# Substitutions at a nanobody's interface with a DUF721 protein

The target is a DUF721 domain-containing protein from Ilumatobacter.

Target sequence: MDDPVPITRSLDNIMKSLRGTDRIQVGGLFSKWDDAVGAQISAHVKPIKLDKGTLLVEADEAAWATQVKFLSDTIISRLHDVARVDIDRVEVRVKSARRGR

Starting nanobody, numbered sequentially along the chain: DVQLVESGGGLVQPGGSLRLSCAASGFTNKRNLMSWFRQAPGKEREFIGAINDSGRSAYYAVSEKGRFTISRDNSKNTLYLQMNSLRPEDTAVYYCAAGLVSSLGNDFSLVDYWGQGTLVTVSS

In silico complex, binder last:
Amino acid sequence: MDDPVPITRSLDNIMKSLRGTDRIQVGGLFSKWDDAVGAQISAHVKPIKLDKGTLLVEADEAAWATQVKFLSDTIISRLHDVARVDIDRVEVRVKSARRGR
Amino acid sequence: DVQLVESGGGLVQPGGSLRLSCAASGFTNKRNLMSWFRQAPGKEREFIGAINDSGRSAYYAVSEKGRFTISRDNSKNTLYLQMNSLRPEDTAVYYCAAGLVSSLGNDFSLVDYWGQGTLVTVSS
């Protein structure tokens, strides 16, 4: 029993670090992200954390970050409809172009 | 039910201008990214541009190079496409659409609604 963390779809180990309401919304958001934003966006943009209504996502390139910023309101609406998660704002960061972090 | 109806297509000479309209009805309450697409004979459907629900921000495909302008009038629930300096290769059926569109990924699978299209022919 060593890992729980995971990304595994099972969020057991990381749930300990989240507030209760955020844990419920984070679980729904992470499990439904691909459905809410579609295969192309989900391949290039990953949700990182939800904190106080702000969803931080990480794009693998600057062009995808620009696209997500433009689509933010629509993404919020789809997260509400598809994942039942209420988000006020999407913030985007670009993954480092260098190796490893 | 949401319906989208395009109008304003027709025959125009090269160098001319045309303004397309898309009347939207049945929207109940949602933020609606609105987009224009076109499809020329024998070609794949092509993204032209999109505009956010307030009408204050628009994103265009690079190929348009500033000849086309998207706007919307939310008091009339109408989306517009102003096309200038038209060329024969702009001949296509033009569609409006509502839904999440990833132009960078060329992914239209999350468009919720499409119009029936309006034909634009650019020919002398």

Every structure and effect on binding described here is a computed prediction, and none has been measured.

## CDR2 and the target's F70

The binder's A50, in CDR2, rests against F70, an aromatic residue on a target helix. How would you rate A50->V for binding? Harmful, the prediction says, so the starting design remains our baseline. The candidate has no reliably placed complex to inspect, but valine adds two methyl groups close to the backbone, and there may be room here only for alanine.

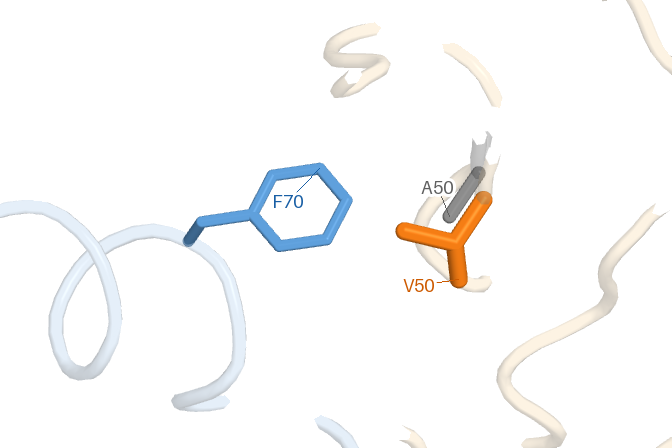
A50->V beside the target's F70, with the old side chain in gray, the new one in orange and target residues in blue. Dashes in these pictures mark polar contacts in a single prediction; some don't hold up in repeat predictions, and the text doesn't count them.

The binder's S57 only grazes the same ring. Is S57->G an upgrade over the baseline? No, it is predicted to be a sideways move, and serine stays. Glycine grazes F70 too, which suggests that the serine hydroxyl contributes little in this setting.

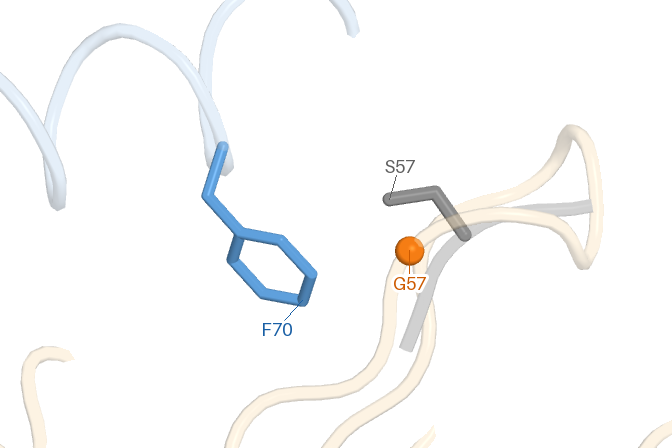
S57->G beside the target's F70.

## CDR3 and CDR2 along the target's helices

In CDR3, S102 lies against the target's I41 and hydrogen-bonds to its Q67, while the binder's D107 leans on the target's Q40. Is S102->V/D107->K favourable or unfavourable? Strongly unfavourable, by prediction, and the pair is dropped. No dependable binding arrangement emerges. One substitution removes a hydroxyl and the other reverses a charge, and this candidate alone cannot tell us which matters.

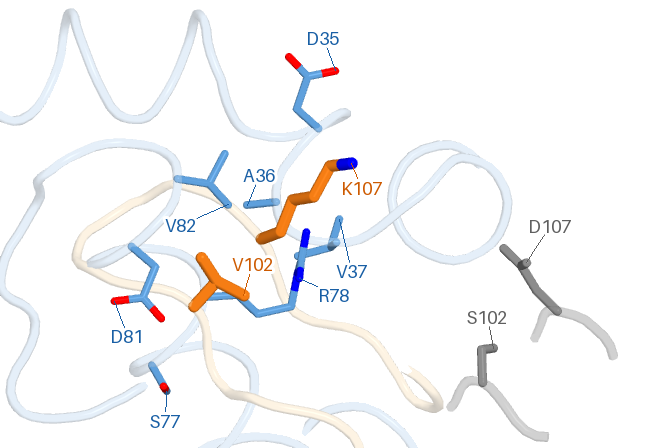
S102->V/D107->K laid onto the baseline's pose, with target residues including V37, R78 and D81.

Back in CDR2, Y59 sets its large ring against the target's F70. Would Y59->T make a stronger or a weaker candidate? Stronger, according to the prediction, and it becomes the baseline. Threonine still packs against F70. A compact side chain may fit more easily beside that ring, though the contacts themselves do not explain the gain.

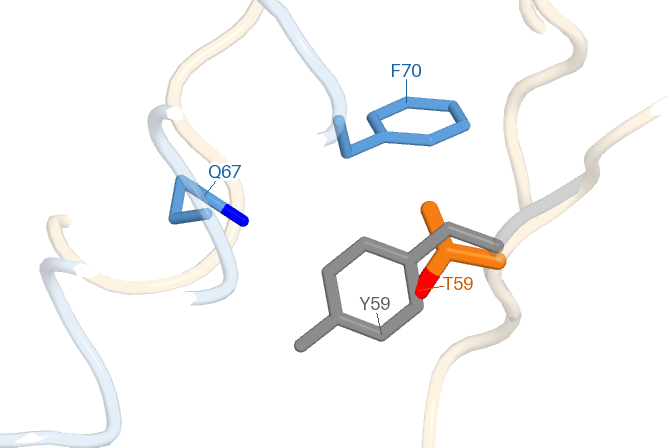
Y59->T with the target's Q67 and F70.

The binder's L110, in CDR3, nestles against the target's V37, G38 and R78. How does L110->V rate? Very harmful to predicted binding, so leucine stays. The complex can no longer be modelled with confidence. Valine is hydrophobic too, but it is shorter and branches earlier, so it probably cannot reach across this patch.

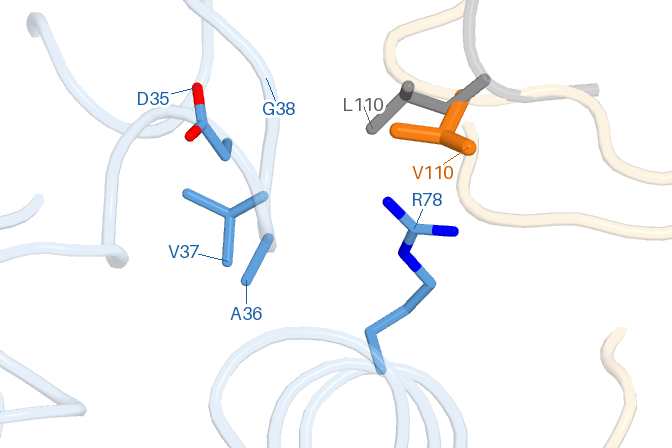
L110->V with the target's D35, A36, V37, G38 and R78.

The binder's T59 now touches the target's F70, and G105 in CDR3 brushes the target's Q40, W64 and Q67. Is T59->D/G105->R an upgrade? No, it is a large predicted downgrade, and neither substitution is kept. D59 still meets F70, the binder's N52 joins it there, and R105 packs against Q40 and W64. However, the binder's S103 and L104 lose their backbone hydrogen bonds to Q67. Replacing glycine may distort the loop, or a carboxylate may be unwelcome beside F70; we cannot separate the two.

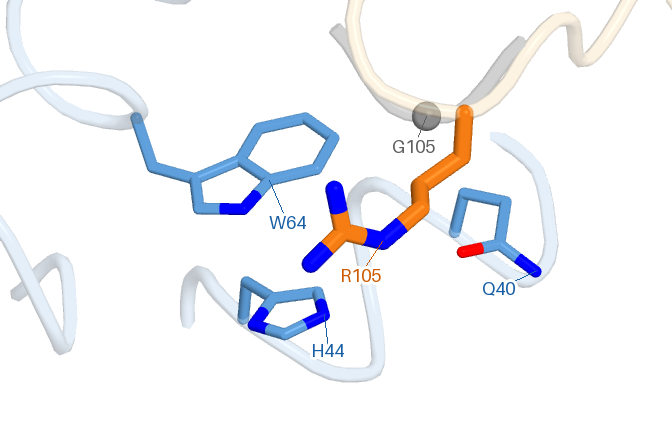
G105->R with the target's Q40, H44 and W64.

Return to the binder's L110, lying against the target's V37, G38 and R78. Is L110->D favourable or unfavourable? It is computed to be highly unfavourable, and the baseline stands. You might expect aspartate to pair with the arginine, but no trustworthy complex appears. Leucine's likely contribution is nonpolar contact with V37 and the hydrocarbon stem of R78, which a short, charged side chain cannot supply.

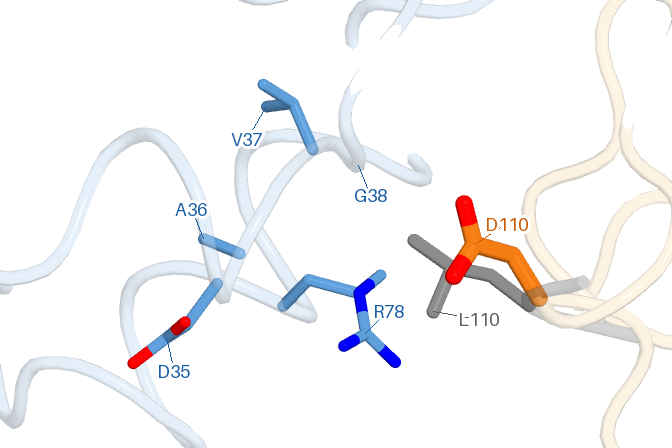
L110->D laid onto the baseline's pose, near the target's V37, G38 and R78.

The binder's S102 touches the target's I41 and hydrogen-bonds to its Q67. Would S102->V alone be stronger or weaker? Stronger, the prediction suggests, and V102 joins T59 in the baseline. Valine gives up the hydrogen bond, keeps I41 and adds the target's W64, so nonpolar packing seems worth more here than the hydroxyl. This also casts suspicion on D107->K in the earlier pair, although that candidate still carried Y59.

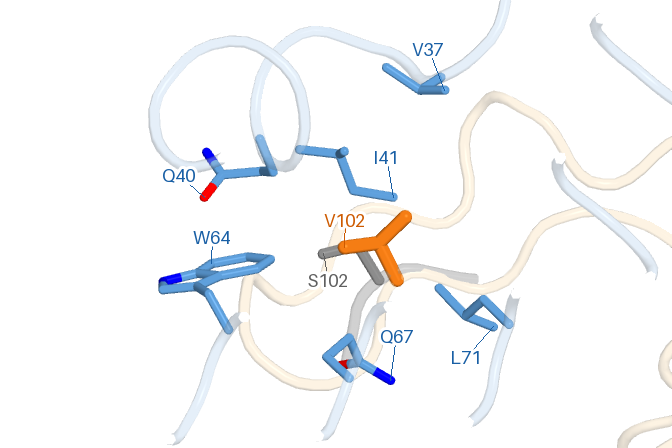
S102->V among the target's V37, Q40, I41, W64, Q67 and L71.

In this baseline, the binder's L110 contacts the target's V37 and R78. What rating would you give L110->N? Very harmful, as modelled, and it is set aside. The binder's placement becomes uncertain. Asparagine has no charge, so charge alone probably does not explain the aspartate result; both residues are short and polar where leucine offers a broad hydrophobic surface.

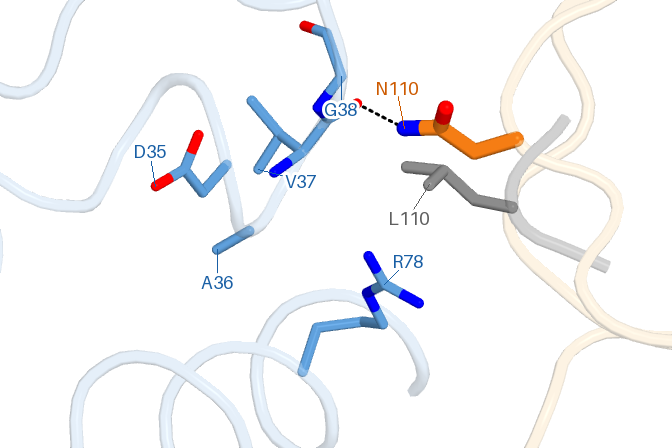
L110->N near the target's V37, G38 and R78.

## CDR3 at W64 and Q67

The binder's L104 lies against the target's A63, W64 and Q67, and its backbone hydrogen-bonds to Q67. Is L104->P an upgrade? No, a steep downgrade is predicted, and leucine is retained. There is no convincing bound structure. Proline lacks a backbone NH and restricts the chain's shape, so it could disturb the hydrogen bonding while also giving up leucine's packing.

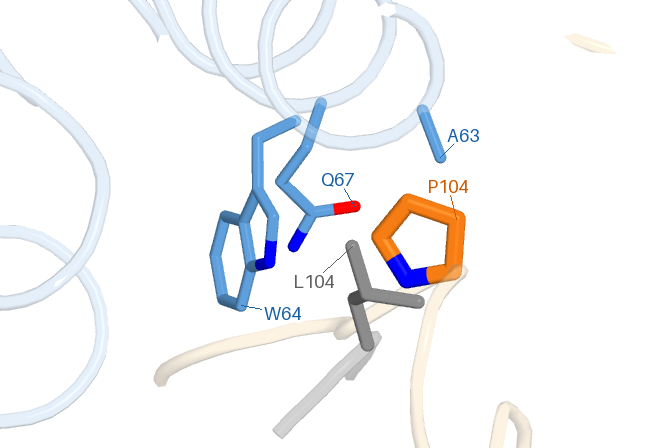
L104->P with the target's A63, W64 and Q67.

Next to that leucine, the binder's G105 makes glancing contact with the target's Q40 and W64. Is L104->P/G105->D favourable or unfavourable? Very unfavourable in the prediction, so the baseline is unchanged. Again the binder finds no clear seat. Proline alone is enough for such a loss, so we learn only that aspartate does not rescue it.

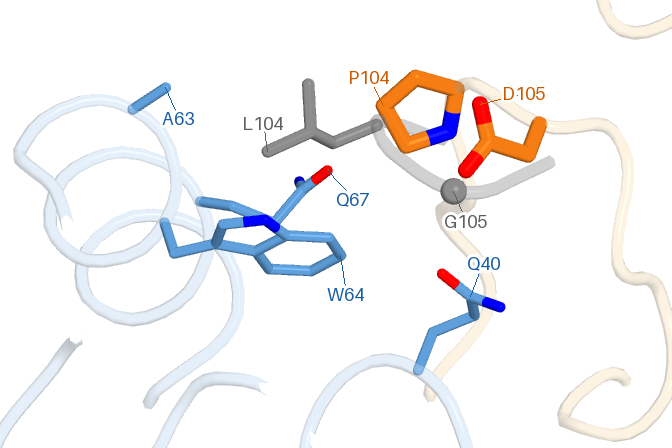
L104->P/G105->D laid onto the baseline's pose, with the target's Q40, A63, W64 and Q67.

## The target surface from A63 to R78

Consider again the binder's A50, whose methyl group meets the target's F70. Would A50->S give a stronger or a weaker candidate? Much weaker, by prediction, and alanine stays. The modelled complex is unreliable. Serine is scarcely larger, so the likely cost is burying a hydroxyl without a partner. Taken with valine, this suggests a position that needs to be both tiny and nonpolar.

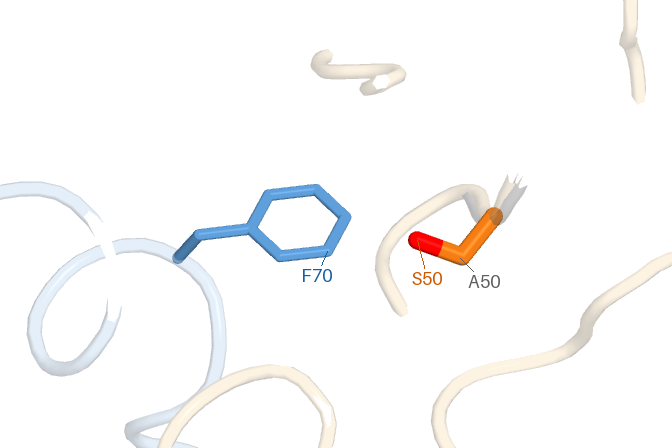
A50->S laid onto the baseline's pose, beside the target's F70.

The binder's L104 offers both packing against the target's A63, W64 and Q67 and a backbone hydrogen bond to Q67. How would you rate L104->A? It is expected to be very harmful, and is not kept. No well-defined complex results. Alanine retains an ordinary backbone, so the leucine side chain itself appears to matter, probably by covering the surface around W64.

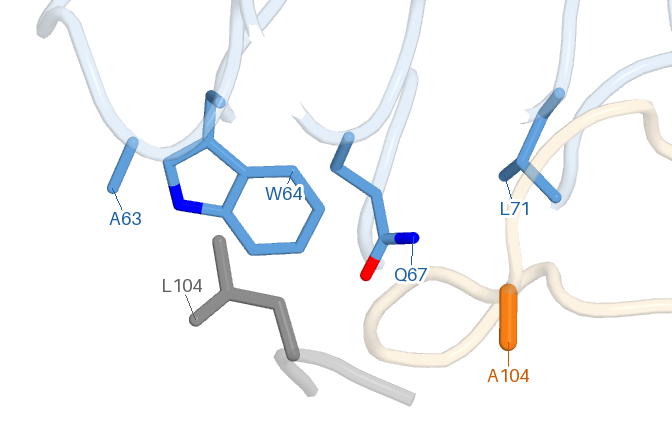
L104->A laid onto the baseline's pose, with the target's A63, W64, Q67 and L71.

Late in CDR3, the binder's D112 only just reaches the target's R78. Is D112->Q an upgrade? No, it is computed as a major downgrade, and aspartate remains. Confidence in the binding arrangement is lost, which so faint a contact does not explain. The negative charge might attract R78 from a distance, or the aspartate might help shape the loop.

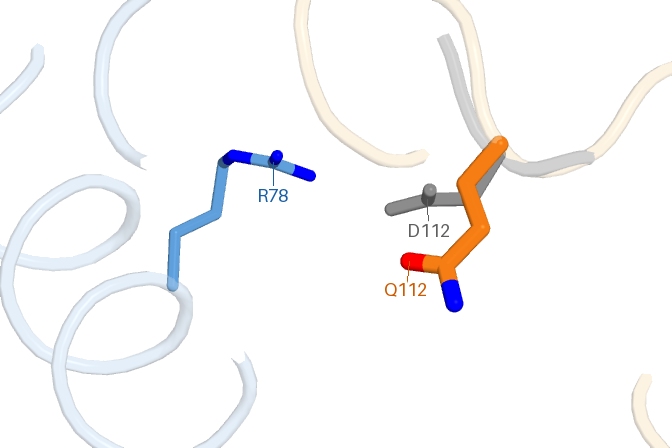
D112->Q laid onto the baseline's pose, near the target's R78.

In the current baseline, the binder's S57 packs against the target's F70, and the binder's V102 against the target's I41 and W64. Is S57->A/V102->W favourable or unfavourable? The prediction is strongly unfavourable, and both are discarded. The candidate cannot be placed with any assurance. Tryptophan may overfill the space that suits valine, but neither substitution is tested alone, so the lost serine hydroxyl could also contribute.

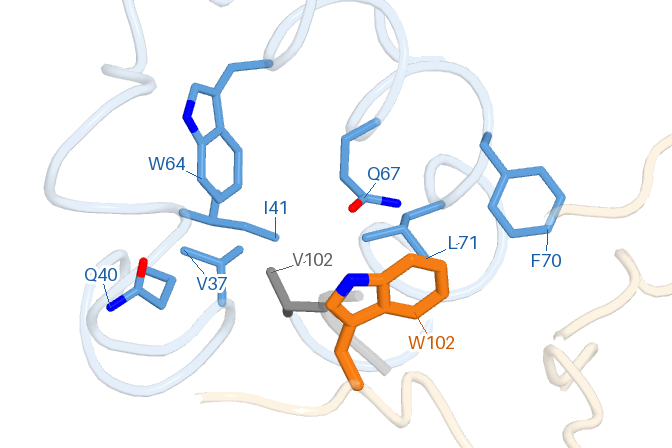
V102->W laid onto the baseline's pose, among target residues including I41, W64 and Q67.

At the start of CDR3, the binder's G99 lightly touches the target's T74. Would G99->D be stronger or weaker? Far weaker, the modelling suggests, so glycine stays. There is no reliable structure to show why. A charged side chain may have no room at the base of the loop, or the backbone may need glycine's freedom to bend.

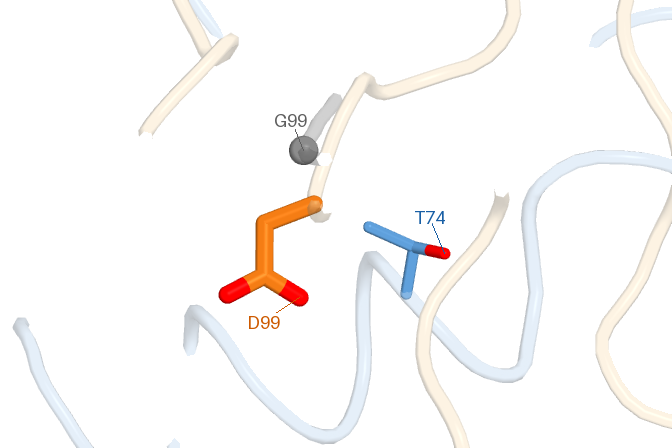
G99->D laid onto the baseline's pose, near the target's T74.

## CDR1 and CDR2 around D73 and F70

In CDR1, N29 skims the target's S77, while D53 in CDR2 sits close to the target's D73, another negative charge. How does N29->F/D53->E rate? Beneficial, by prediction, and both substitutions enter the baseline. E53 is still near that like charge, but now packs against D73 and hydrogen-bonds to the backbone and side chain of the target's T74. F29 makes no consistent contact with the target, and the binder's L33 loses touch with the target's L71. Glutamate's extra reach is a plausible explanation, though the pairing prevents us from crediting either substitution alone.

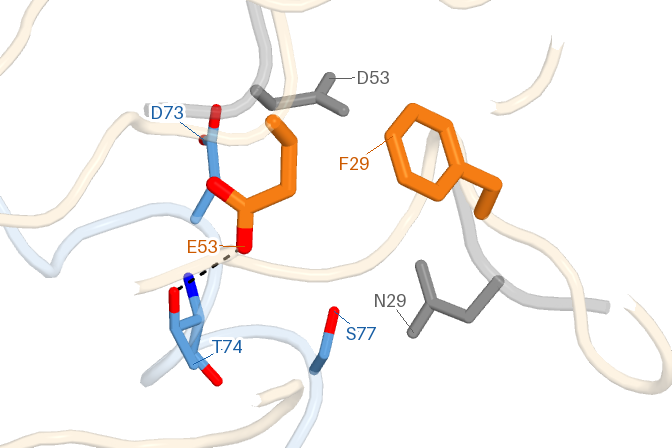
N29->F/D53->E with the target's D73, T74 and S77.

The binder's T59 meets the target's F70, and the binder's L110 meets the target's V37 and R78. Is T59->N/L110->F an upgrade? No, predicted binding is about the same, so T59 and L110 stay. N59 keeps the contact with F70, while F110 holds on to R78 and trades V37 for the target's G38. A large hydrophobic residue seems acceptable at 110, although the two substitutions could be offsetting each other.

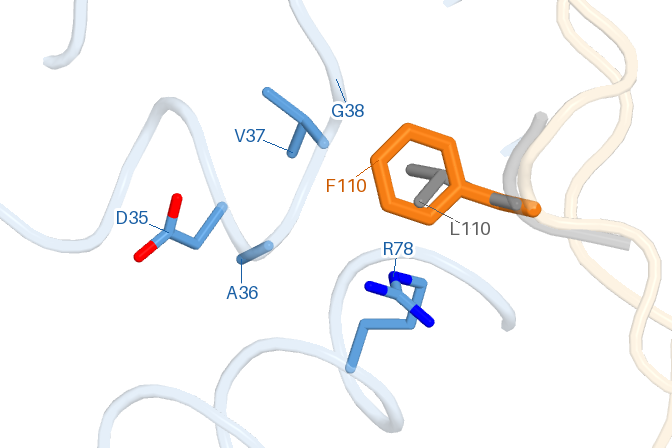
L110->F with the target's D35, A36, V37, G38 and R78.

The binder's L33, in CDR1, also presses against the target's F70. Is L33->Y favourable or unfavourable? It is predicted to be very unfavourable, and leucine is kept. Two aromatic rings might have stacked, but no credible complex emerges. With binder positions 50, 57 and 59 already gathered around F70, tyrosine's length and hydroxyl are probably hard to accommodate.

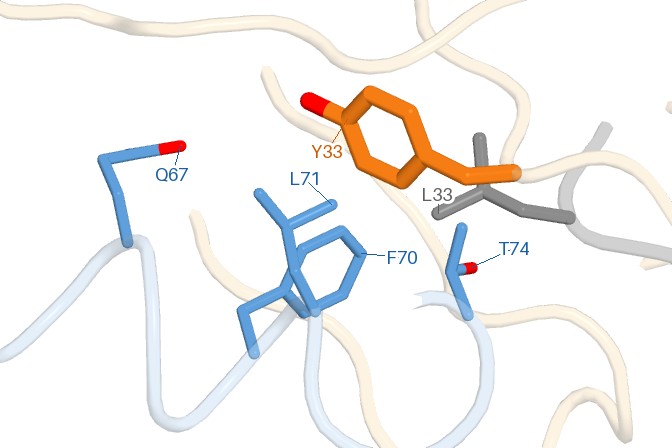
L33->Y with the target's Q67, F70, L71 and T74.

## The whole interface

The best design overall carries N29->F/D53->E/Y59->T/S102->V. It is predicted to bind far better than the starting nanobody, and its interface is modelled with confidence.

Final sequence: DVQLVESGGGLVQPGGSLRLSCAASGFTFKRNLMSWFRQAPGKEREFIGAINESGRSATYAVSEKGRFTISRDNSKNTLYLQMNSLRPEDTAVYYCAAGLVVSLGNDFSLVDYWGQGTLVTVSS

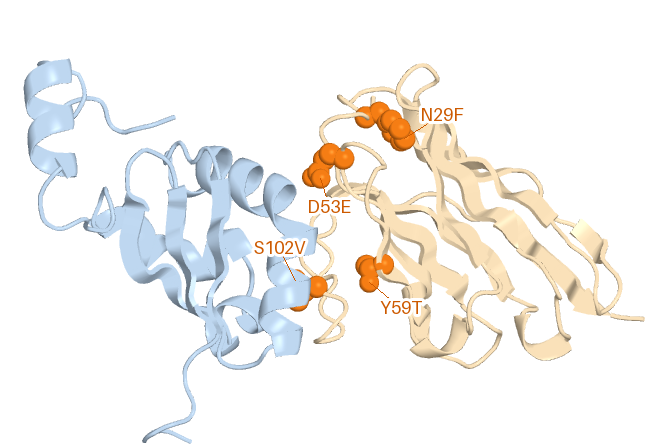
The final complex, with the target in pale blue, the binder in pale orange and the side chains that differ from the start as orange spheres.

So what does this target want from a binder? Around its F70, the predictions favour small or medium, uncharged side chains: the binder's L33, A50, S57 and T59. Alanine is preferred to both valine and serine at 50, and tyrosine is disfavoured at 33 and 59. Nearby, the binder's E53 is long enough to hydrogen-bond to the target's T74, though its benefit is seen only together with F29.

In CDR3, the predictions favour hydrophobic side chains of a fitting size. The binder's L100, never varied here, lies across the target's V37, L71, T74 and R78. Valine at 102 meets the target's I41 and W64, leucine at 104 covers its A63 and W64, and leucine, or perhaps phenylalanine, at 110 reaches its R78. The backbone of binder residues 103 and 104 hydrogen-bonds to the target's Q67, and the binder's D107 rests on the target's Q40.

The predictions argue against short or polar residues at binder position 110, proline or alanine at 104, aspartate at 99 and glutamine at 112, even though G99 and D112 hardly touch the target. With less certainty, because they appear only in pairs, they also argue against tryptophan at 102, lysine at 107 and new charges at 59 and 105.